# Changing the side chains of a minibinder against a bacterial CSD protein

The target was a bacterial CSD domain-containing protein.

Target sequence: MSAREQGTVKWFNNSKGYGFIKRDSGDDIFVHYTSIKGSGFRSLEQGQRVEFSVAQGKKGLQAQDVVVLD

Starting binder sequence: HNESEREAAANNRVLQLVASAISLYQSGRASPRRLIRRLDRAIDAAERGRRLNADDPEFIDILADMIEHLRRLKRRVRARMQ

Structure prediction before any mutation:
């Protein structure tokens, strides 16, 4: 189980289901909608606080198990 | 050198350049000329990313959308210069 980080959504394209999260640690990280936890509307909005894990894959670092905080 | 690690690093650079350019635009803190240069670098990087990931149609489509978005931002910056 990967360590959890917090960050703020910088931008998210709802039509294509991807965006970027500004990590509290510094760098931005890519997020795909399939990595957002939930069964309903899997989308993010600029300014939302999120909790997530970081995964290293063939396409680089990506946010995983993204949960919107309060 | 691990080819998989090099591919991941190259993709990270692409995504970072794209994210950085969008953030710079949203900040309102950069001159139009600086913005155009950063947007062009990000577009070039995303085009390379499409070639790097030629066997992943979904990721290619995402990168193409990123390019379209960056080009739209570039047009907006250029319009303000005129």
């Amino acid at each position: 189980m990967s360590a959890r980080e917090q960050g703020t959504v910088k931008w998210f394209n709802n039509s294509k289901g991807y965006g970027f999260i500004k990590r509290d640690s510094g760098d931005d990280i890519f997020v795909h909608y399939t990595s957002i936890k939930g069964s309903g509307f899997r989308s993010l909005e600029q300014g939302q606080r999120v909790e997530f894990s970081v995964a290293q894959g063939k396409k680089g670092l990506q946010a995983q198990d993204v949960v919107v905080l309060d | 050198h691990n080819e998989s690690e090099r591919e991941a690093a190259a993709n990270n650079r692409v995504l970072q350049l794209v994210a950085s350019a969008i953030s710079l635009y949203q900040s309102g803190r950069a001159s139009p000329r600086r913005l155009i240069r950063r947007l062009d670098r990000a577009i070039d990087a995303a085009e390379r990313g499409r070639r790097l990931n030629a066997d992943d149609p979904e990721f290619i489509d995402i990168l193409a959308d990123m390019i379209e978005h960056l080009r739209r931002l570039k047009r907006r910056v250029r319009a303000r210069m005129q």

All structures and binding effects here were computed from modelled interfaces, and none was measured.

Mutant 1. N11A/D65Y replaced two polar binder residues. Asn11, in helix 1, had hydrogen-bonded to the backbone of target Lys58 and touched Lys59; Asp65, in helix 3, had hydrogen-bonded to target Asn13 and Tyr18 and rested against Lys16. Grafting these swaps onto the starting design, the first incumbent, greatly loosened its predicted grip. No reliable pose emerged, perhaps because neither new side chain could reproduce the old hydrogen bonds.

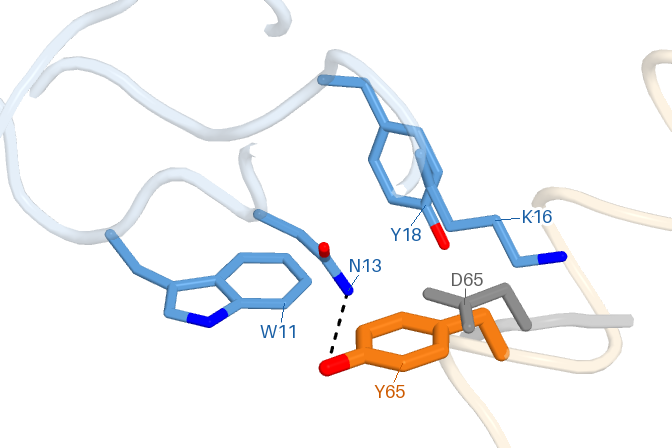
D65Y near target Trp11, Asn13, Lys16 and Tyr18, with the old side chain gray, the new one orange and target residues blue. Here and below, any dashes link polar atoms that lie close in one sampled model; the text follows the consensus of the predictions, so the two can differ.

Mutant 2. Q16M/D61E changed Gln16 in helix 1, which had hydrogen-bonded to the backbone of target Asp28, and Asp61 in helix 3, which had formed a salt bridge with target Lys16. Predicted affinity turned out about the same, so the incumbent stayed. Met16 lay against target Asp28, Glu61 had no steady partner, and binder Asn53 gained a hydrogen bond to target Lys59. Gains and losses may have balanced.

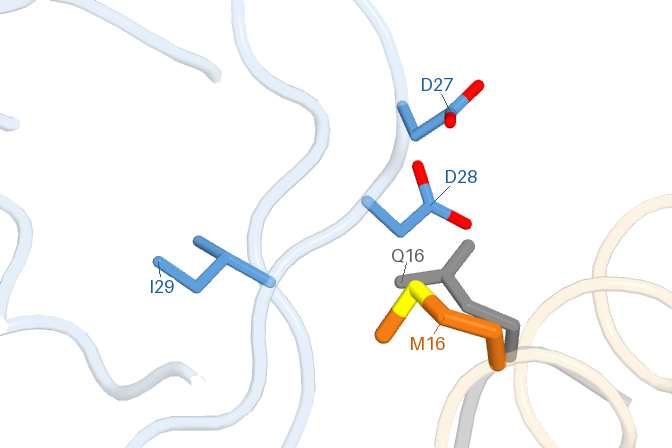
Q16M beside target Asp27, Asp28 and Ile29.

Mutant 3. Q26K/F59Y altered Gln26 in helix 1, which had grazed target Lys10, Trp11 and Gln46, and Phe59 in helix 3, which had leaned on target Lys59. Neither incumbent nor mutant was predicted to be the clearly better binder. Lys26 reached target Trp11, and Tyr59 touched target Phe30 as well as Lys59. The contacts did not explain why this extra packing brought no benefit.

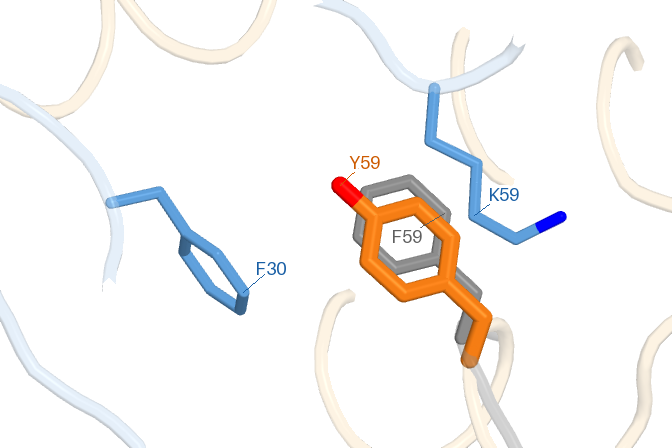
F59Y with target Phe30 and Lys59.

Mutant 4. D61R/D65M removed two acids from helix 3: Asp61, the partner of target Lys16, and Asp65, the partner of target Asn13 and Tyr18. With these swaps introduced, binding was predicted to weaken sharply. Arg61 made no lasting contact, and Met65 only touched target Lys16. Methionine cannot stand in for a carboxylate's hydrogen bonds, and added positive charge near a lysine may have compounded the loss.

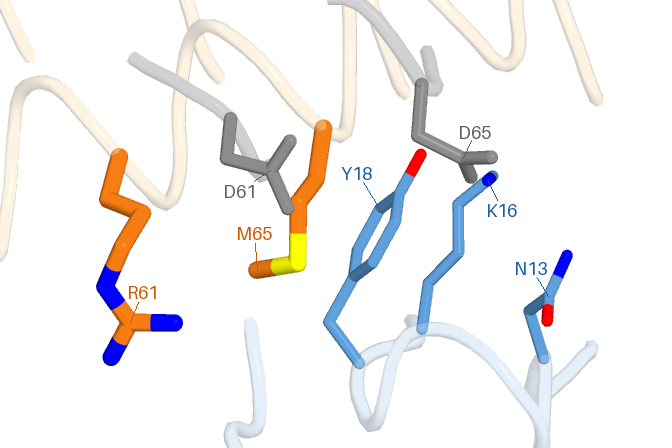
D61R/D65M with target Asn13, Lys16 and Tyr18.

Mutant 5. N11D/I62Q exchanged Asn11, which had contacted target Lys58 and Lys59, and Ile62 in helix 3, which had sat against target Tyr18 and Phe30. The complex was expected to form far less readily, and the binder could not be placed with confidence. Aspartate lacks asparagine's hydrogen-bond donor, while glutamine brings a polar amide to an aromatic surface; either could have been responsible.

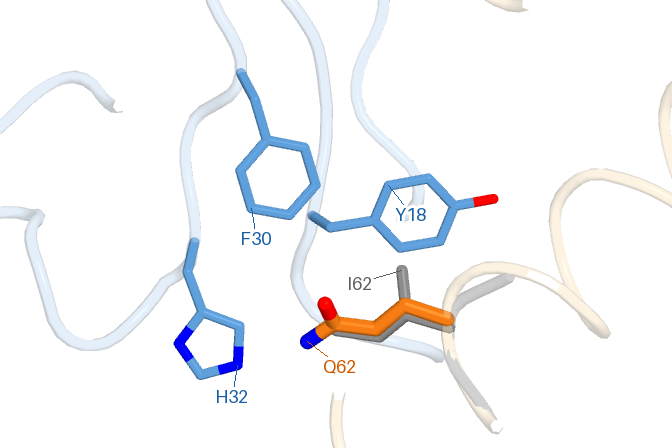
I62Q laid onto the earlier design's pose, with target Tyr18, Phe30 and His32.

Mutant 6. L15E/I62E put acids in place of Leu15 in helix 1, which had covered target Phe20 and Phe30, and Ile62, which had covered target Tyr18 and Phe30. According to the structural model, the pair greatly decreased binding. No trustworthy arrangement was found. Burying carboxylates against aromatic rings strips them of water with little in return, the likely cost here.

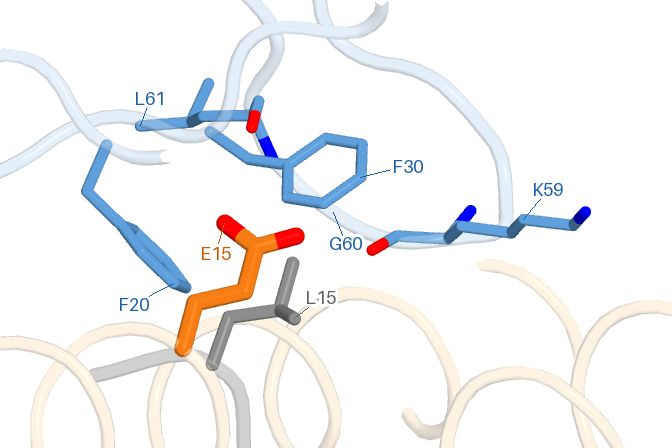
L15E among target Phe20, Phe30, Lys59, Gly60 and Leu61.

Mutant 7. F59M/H69V replaced two rings in helix 3: Phe59, which had touched target Lys59, and His69, which had touched target Trp11. Grafting the swaps onto the incumbent left its predicted grip essentially unchanged, and they were not kept. Met59 had no stable contact, while Val69 still met target Trp11. Apparently neither ring was essential.

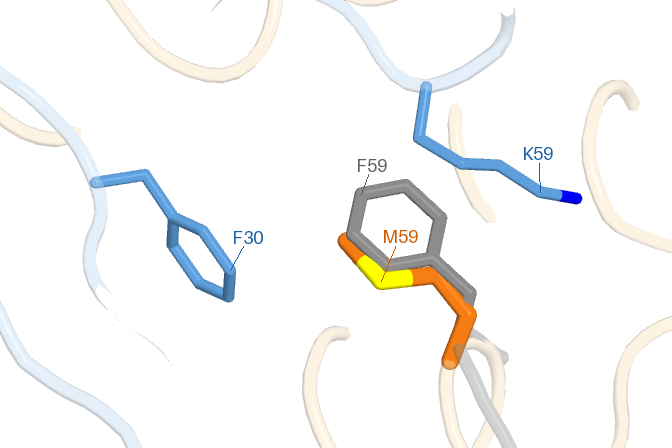
F59M with target Phe30 and Lys59.

Mutant 8. A8S/D65P changed Ala8 in helix 1, which had brushed the target loop around Gly57, and Asp65, with its bonds to target Asn13 and Tyr18. Computed affinity turned out much lower. Ser8 hydrogen-bonded to the backbones of target Gly57 and Lys58, but Pro65 retained only the contact with target Lys16. The missing carboxylate and proline's tendency to distort helices probably outweighed the new bonds.

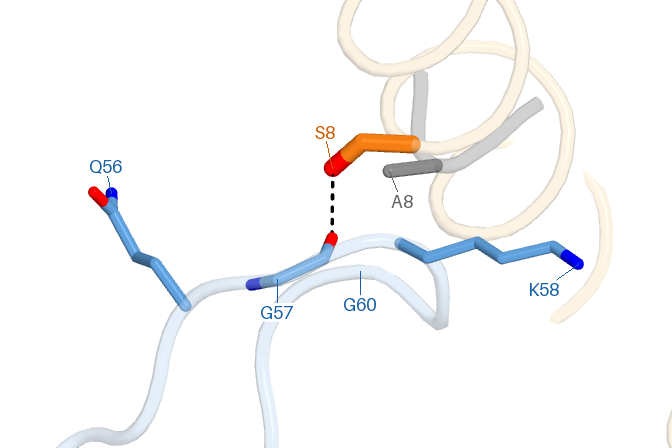
A8S beside target Gln56, Gly57, Lys58 and Gly60.

Mutant 9. N11E/V18I enlarged two helix 1 residues: Asn11, next to target Lys58 and Lys59, and Val18, which had rested on target Phe20. Of incumbent and mutant, the better predicted binder was the incumbent. Ile18 still touched Phe20, but Glu11 only skimmed the target loop, and binder Asn12 lost its hold on target Gly60 and Leu61. The bulkier side chains may have nudged the helix out of place.

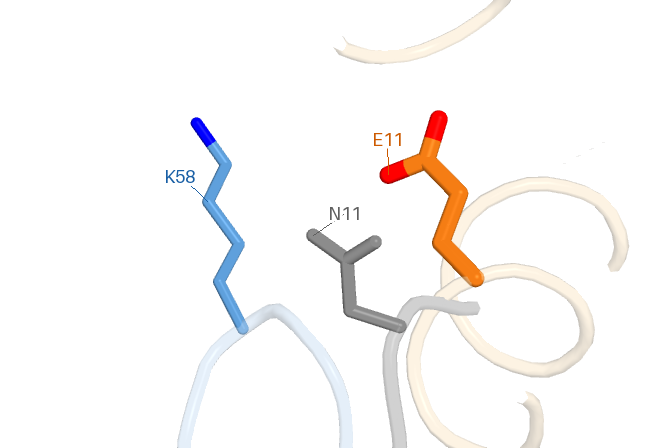
N11E near target Lys58, with the old binder laid onto the new pose.

Mutant 10. L15V/N53S shortened Leu15, which had lain on target Phe20 and Phe30, and Asn53, a loop residue that had scarcely reached target Lys59. With these swaps introduced, binding was predicted to improve, and the mutant became the incumbent. Val15 kept both phenylalanines and added target Asp28 and Ile29. Ser53 had no steady contact, and binder Asn11 lost its hydrogen bond. Compact, branched valine plausibly fitted the target's strands more closely, although neither swap was tested alone.

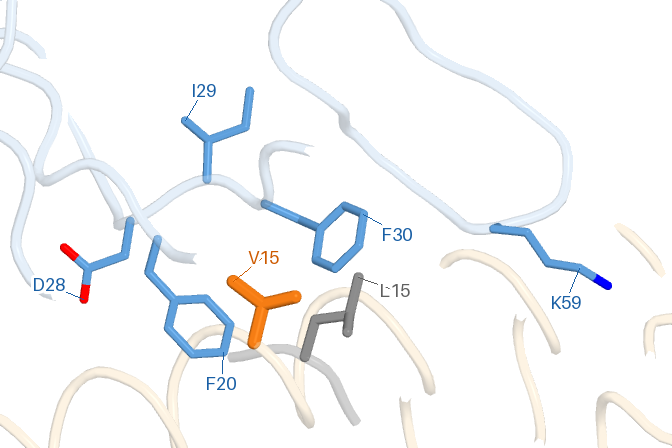
L15V with target Phe20, Asp28, Ile29, Phe30 and Lys59.

Mutant 11. S20D/H69V changed Ser20 in helix 1, in faint contact with target Lys10 and Asp28, and His69, which had leaned on target Trp11. The complex was expected to form more readily, so both swaps were carried forward. Asp20 formed a salt bridge with target Lys10, despite lying near the like charge of target Asp28. Val69 stayed on Trp11, and binder Gln16 gained a hydrogen bond to target Asp28. The new polar contacts may have helped, but valine could also have contributed.

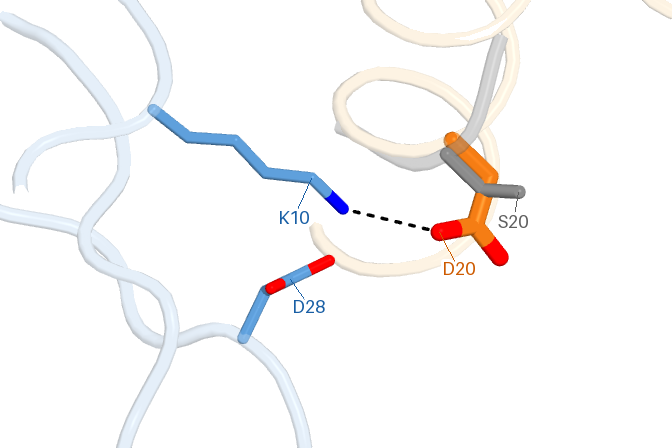
S20D with target Lys10 and Asp28.

Mutant 12. S53N/E58D reverted Ser53, which had no regular partner, and shortened Glu58 in helix 3, which had hydrogen-bonded to target His32. According to the structural model, binding was largely unaffected, and the incumbent stayed. Asn53 grazed target Lys59, Asp58 no longer held His32, and binder Asn11 regained its bond to target Lys58. This suggested that the His32 bond was dispensable and that Val15 mattered more than Ser53 in mutant 10.

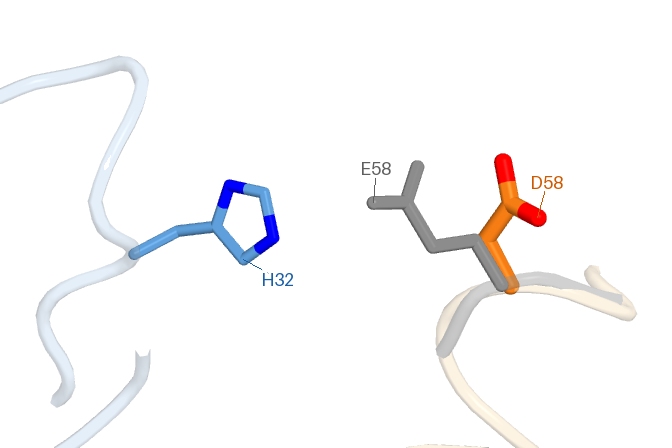
E58D beside target His32.

Mutant 13. E5A/F59Y replaced Glu5 in helix 1, which had no consistent target contact, and Phe59, which by now touched both target Phe30 and Lys59. Grafting the pair onto the incumbent left its modelled grip about the same, and neither swap was retained. Ala5 found no partner, and Tyr59 kept only Lys59. As in mutants 3 and 7, position 59 seemed tolerant.

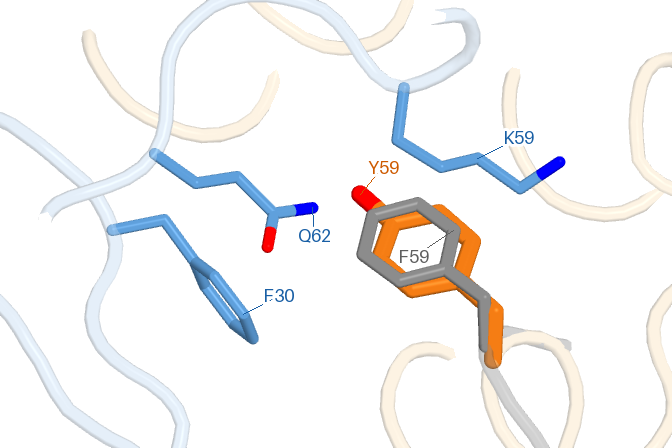
F59Y with target Phe30, Lys59 and Gln62.

Mutant 14. D65L/V69W placed larger hydrophobic side chains at Asp65, which had bonded to target Asn13 and Tyr18, and Val69, which had touched target Trp11. Predicted affinity turned out far lower, with no dependable pose. Tryptophan may have crowded the interface, but leucine, like tyrosine, methionine and proline before it, also deprived position 65 of its carboxylate.

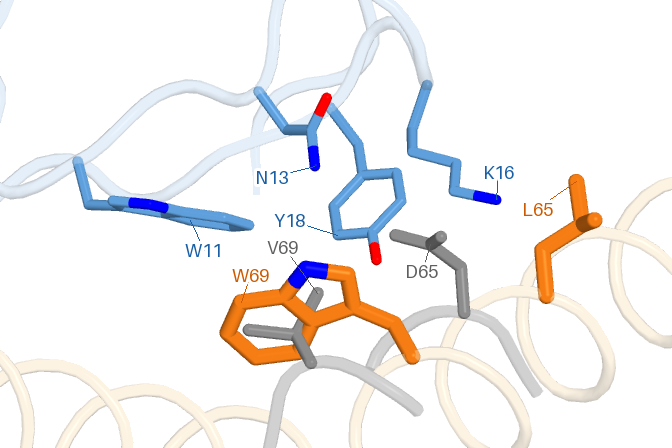
D65L/V69W with target Trp11, Asn13, Lys16 and Tyr18.

Mutant 15. N11E/S23Q lengthened Asn11, which had rested on target Lys59, and Ser23, further along helix 1, which had just brushed target Lys10. Of the two designs, the incumbent was by far the better predicted binder. Glu11 hydrogen-bonded to the backbone of target Lys59, and Gln23 to Lys10. However, binder Ala8 lost a backbone bond to target Lys58, and Val15 left target Asp28 and Ile29. The new bonds may have come at the expense of the helix's close fit.

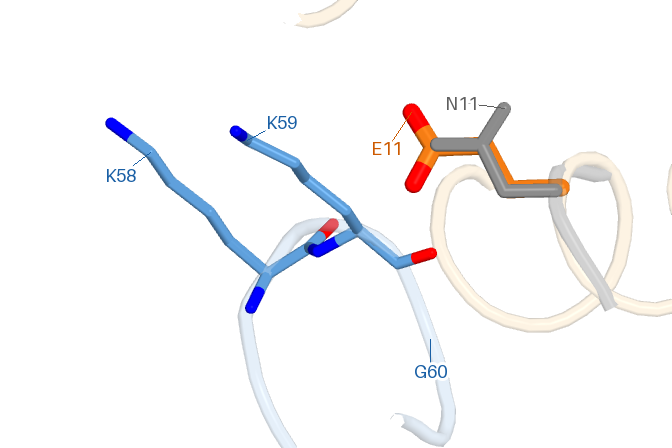
N11E beside target Lys58, Lys59 and Gly60.

Mutant 16. N12H/D56E changed Asn12 in helix 1, which had touched target Gly60 and hydrogen-bonded to the backbone of Leu61, and the loop residue Asp56, salt-bridged to target Lys59. With these swaps introduced, binding was predicted to weaken. His12 merely grazed target Asp27, and Glu56 switched to target Lys58. The histidine ring probably could not mimic the small amide, though the rerouted salt bridge may also have mattered.

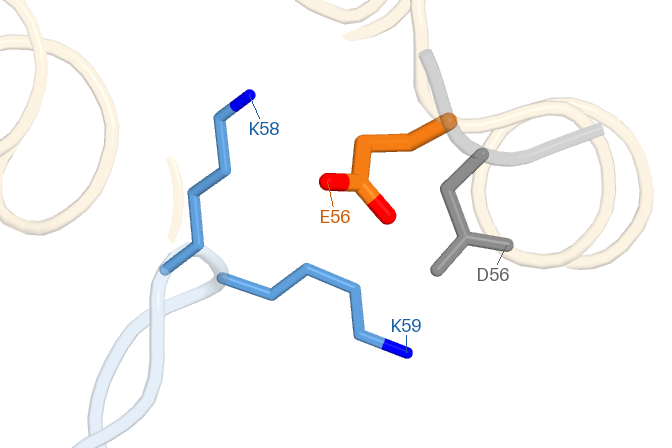
D56E with target Lys58 and Lys59.

Mutant 17. V15M/Q16N altered Val15, nestled among target Phe20, Asp28, Ile29 and Phe30, and Gln16, which had bonded to both the backbone and side chain of target Asp28. The complex was expected to form less readily. Met15 touched only the two phenylalanines, as leucine had, and Asn16 kept only the backbone bond. A longer residue at 15 and a shorter one at 16 may both have reduced contact with that target strand.

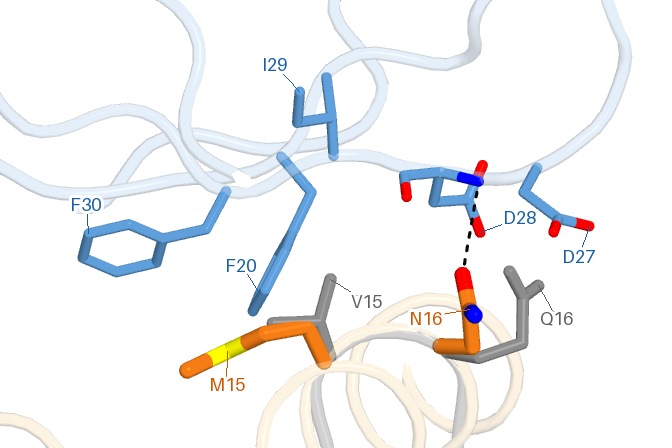
V15M/Q16N with target Phe20, Asp27, Asp28, Ile29 and Phe30.

Mutant 18. D20S/E58D reverted Asp20, the partner of target Lys10, and shortened Glu58, the partner of target His32. According to the structural model, binding stayed about the same, and the incumbent was kept. Ser20 only skimmed target Lys10 and Asp28, Asp58 had no steady contact, and binder Glu7 gained a salt bridge with target Lys59. The Lys10 bridge thus appeared replaceable, leaving the source of mutant 11's gain unsettled.

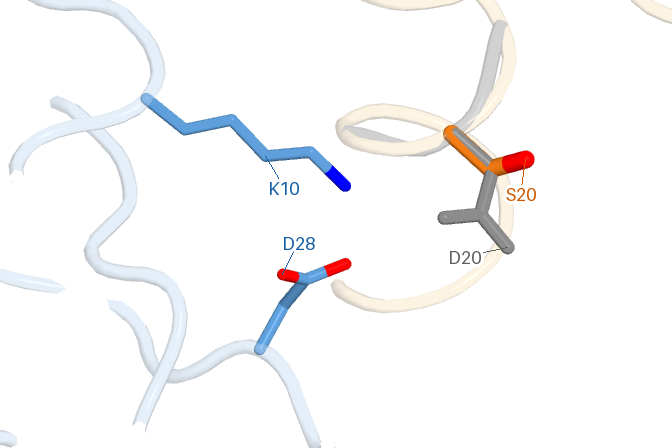
D20S with target Lys10 and Asp28.

The best design was mutant 11, which carried L15V/S20D/N53S/H69V. It had a confidently modelled interface and was predicted to bind far better than the start.

Final binder sequence: HNESEREAAANNRVVQLVADAISLYQSGRASPRRLIRRLDRAIDAAERGRRLSADDPEFIDILADMIEVLRRLKRRVRARMQ

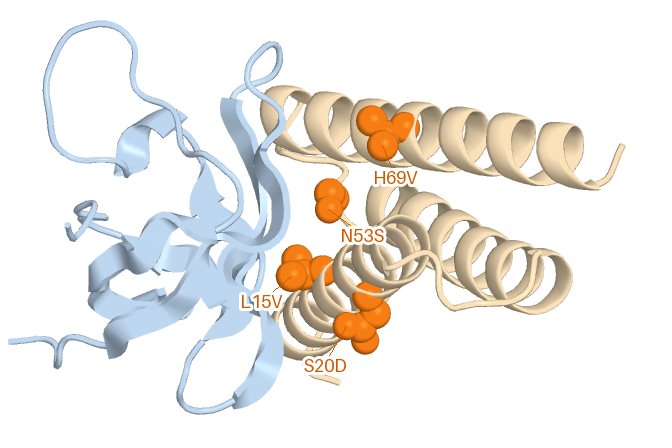
The final complex, with the target pale blue, the binder pale orange and side chains that differ from the start as orange spheres.

The predictions favored a binder that covered the target's aromatic strands with hydrophobic side chains. Binder Val15, Val18, Ile62 and Met66 lay over target Tyr18, Phe20 and Phe30, while binder Ile22 and Val69 met target Trp11. At position 15, designs with compact valine fared better than those with leucine or methionine.

Around this core, the predictions favored short polar residues: binder Asp65 for target Asn13 and Tyr18, and binder Asn11, Asn12 and Asp56 for the target stretch from Lys59 to Leu61. Binder positions 53, 58 and 59 were more forgiving. Because every swap came in a pair, these preferences remained inferences. The changes to avoid, by the same predictions, were replacing Asp65 or Asn11, putting an acid at 15 or a polar side chain at 62, and gaining peripheral hydrogen bonds at the cost of central packing.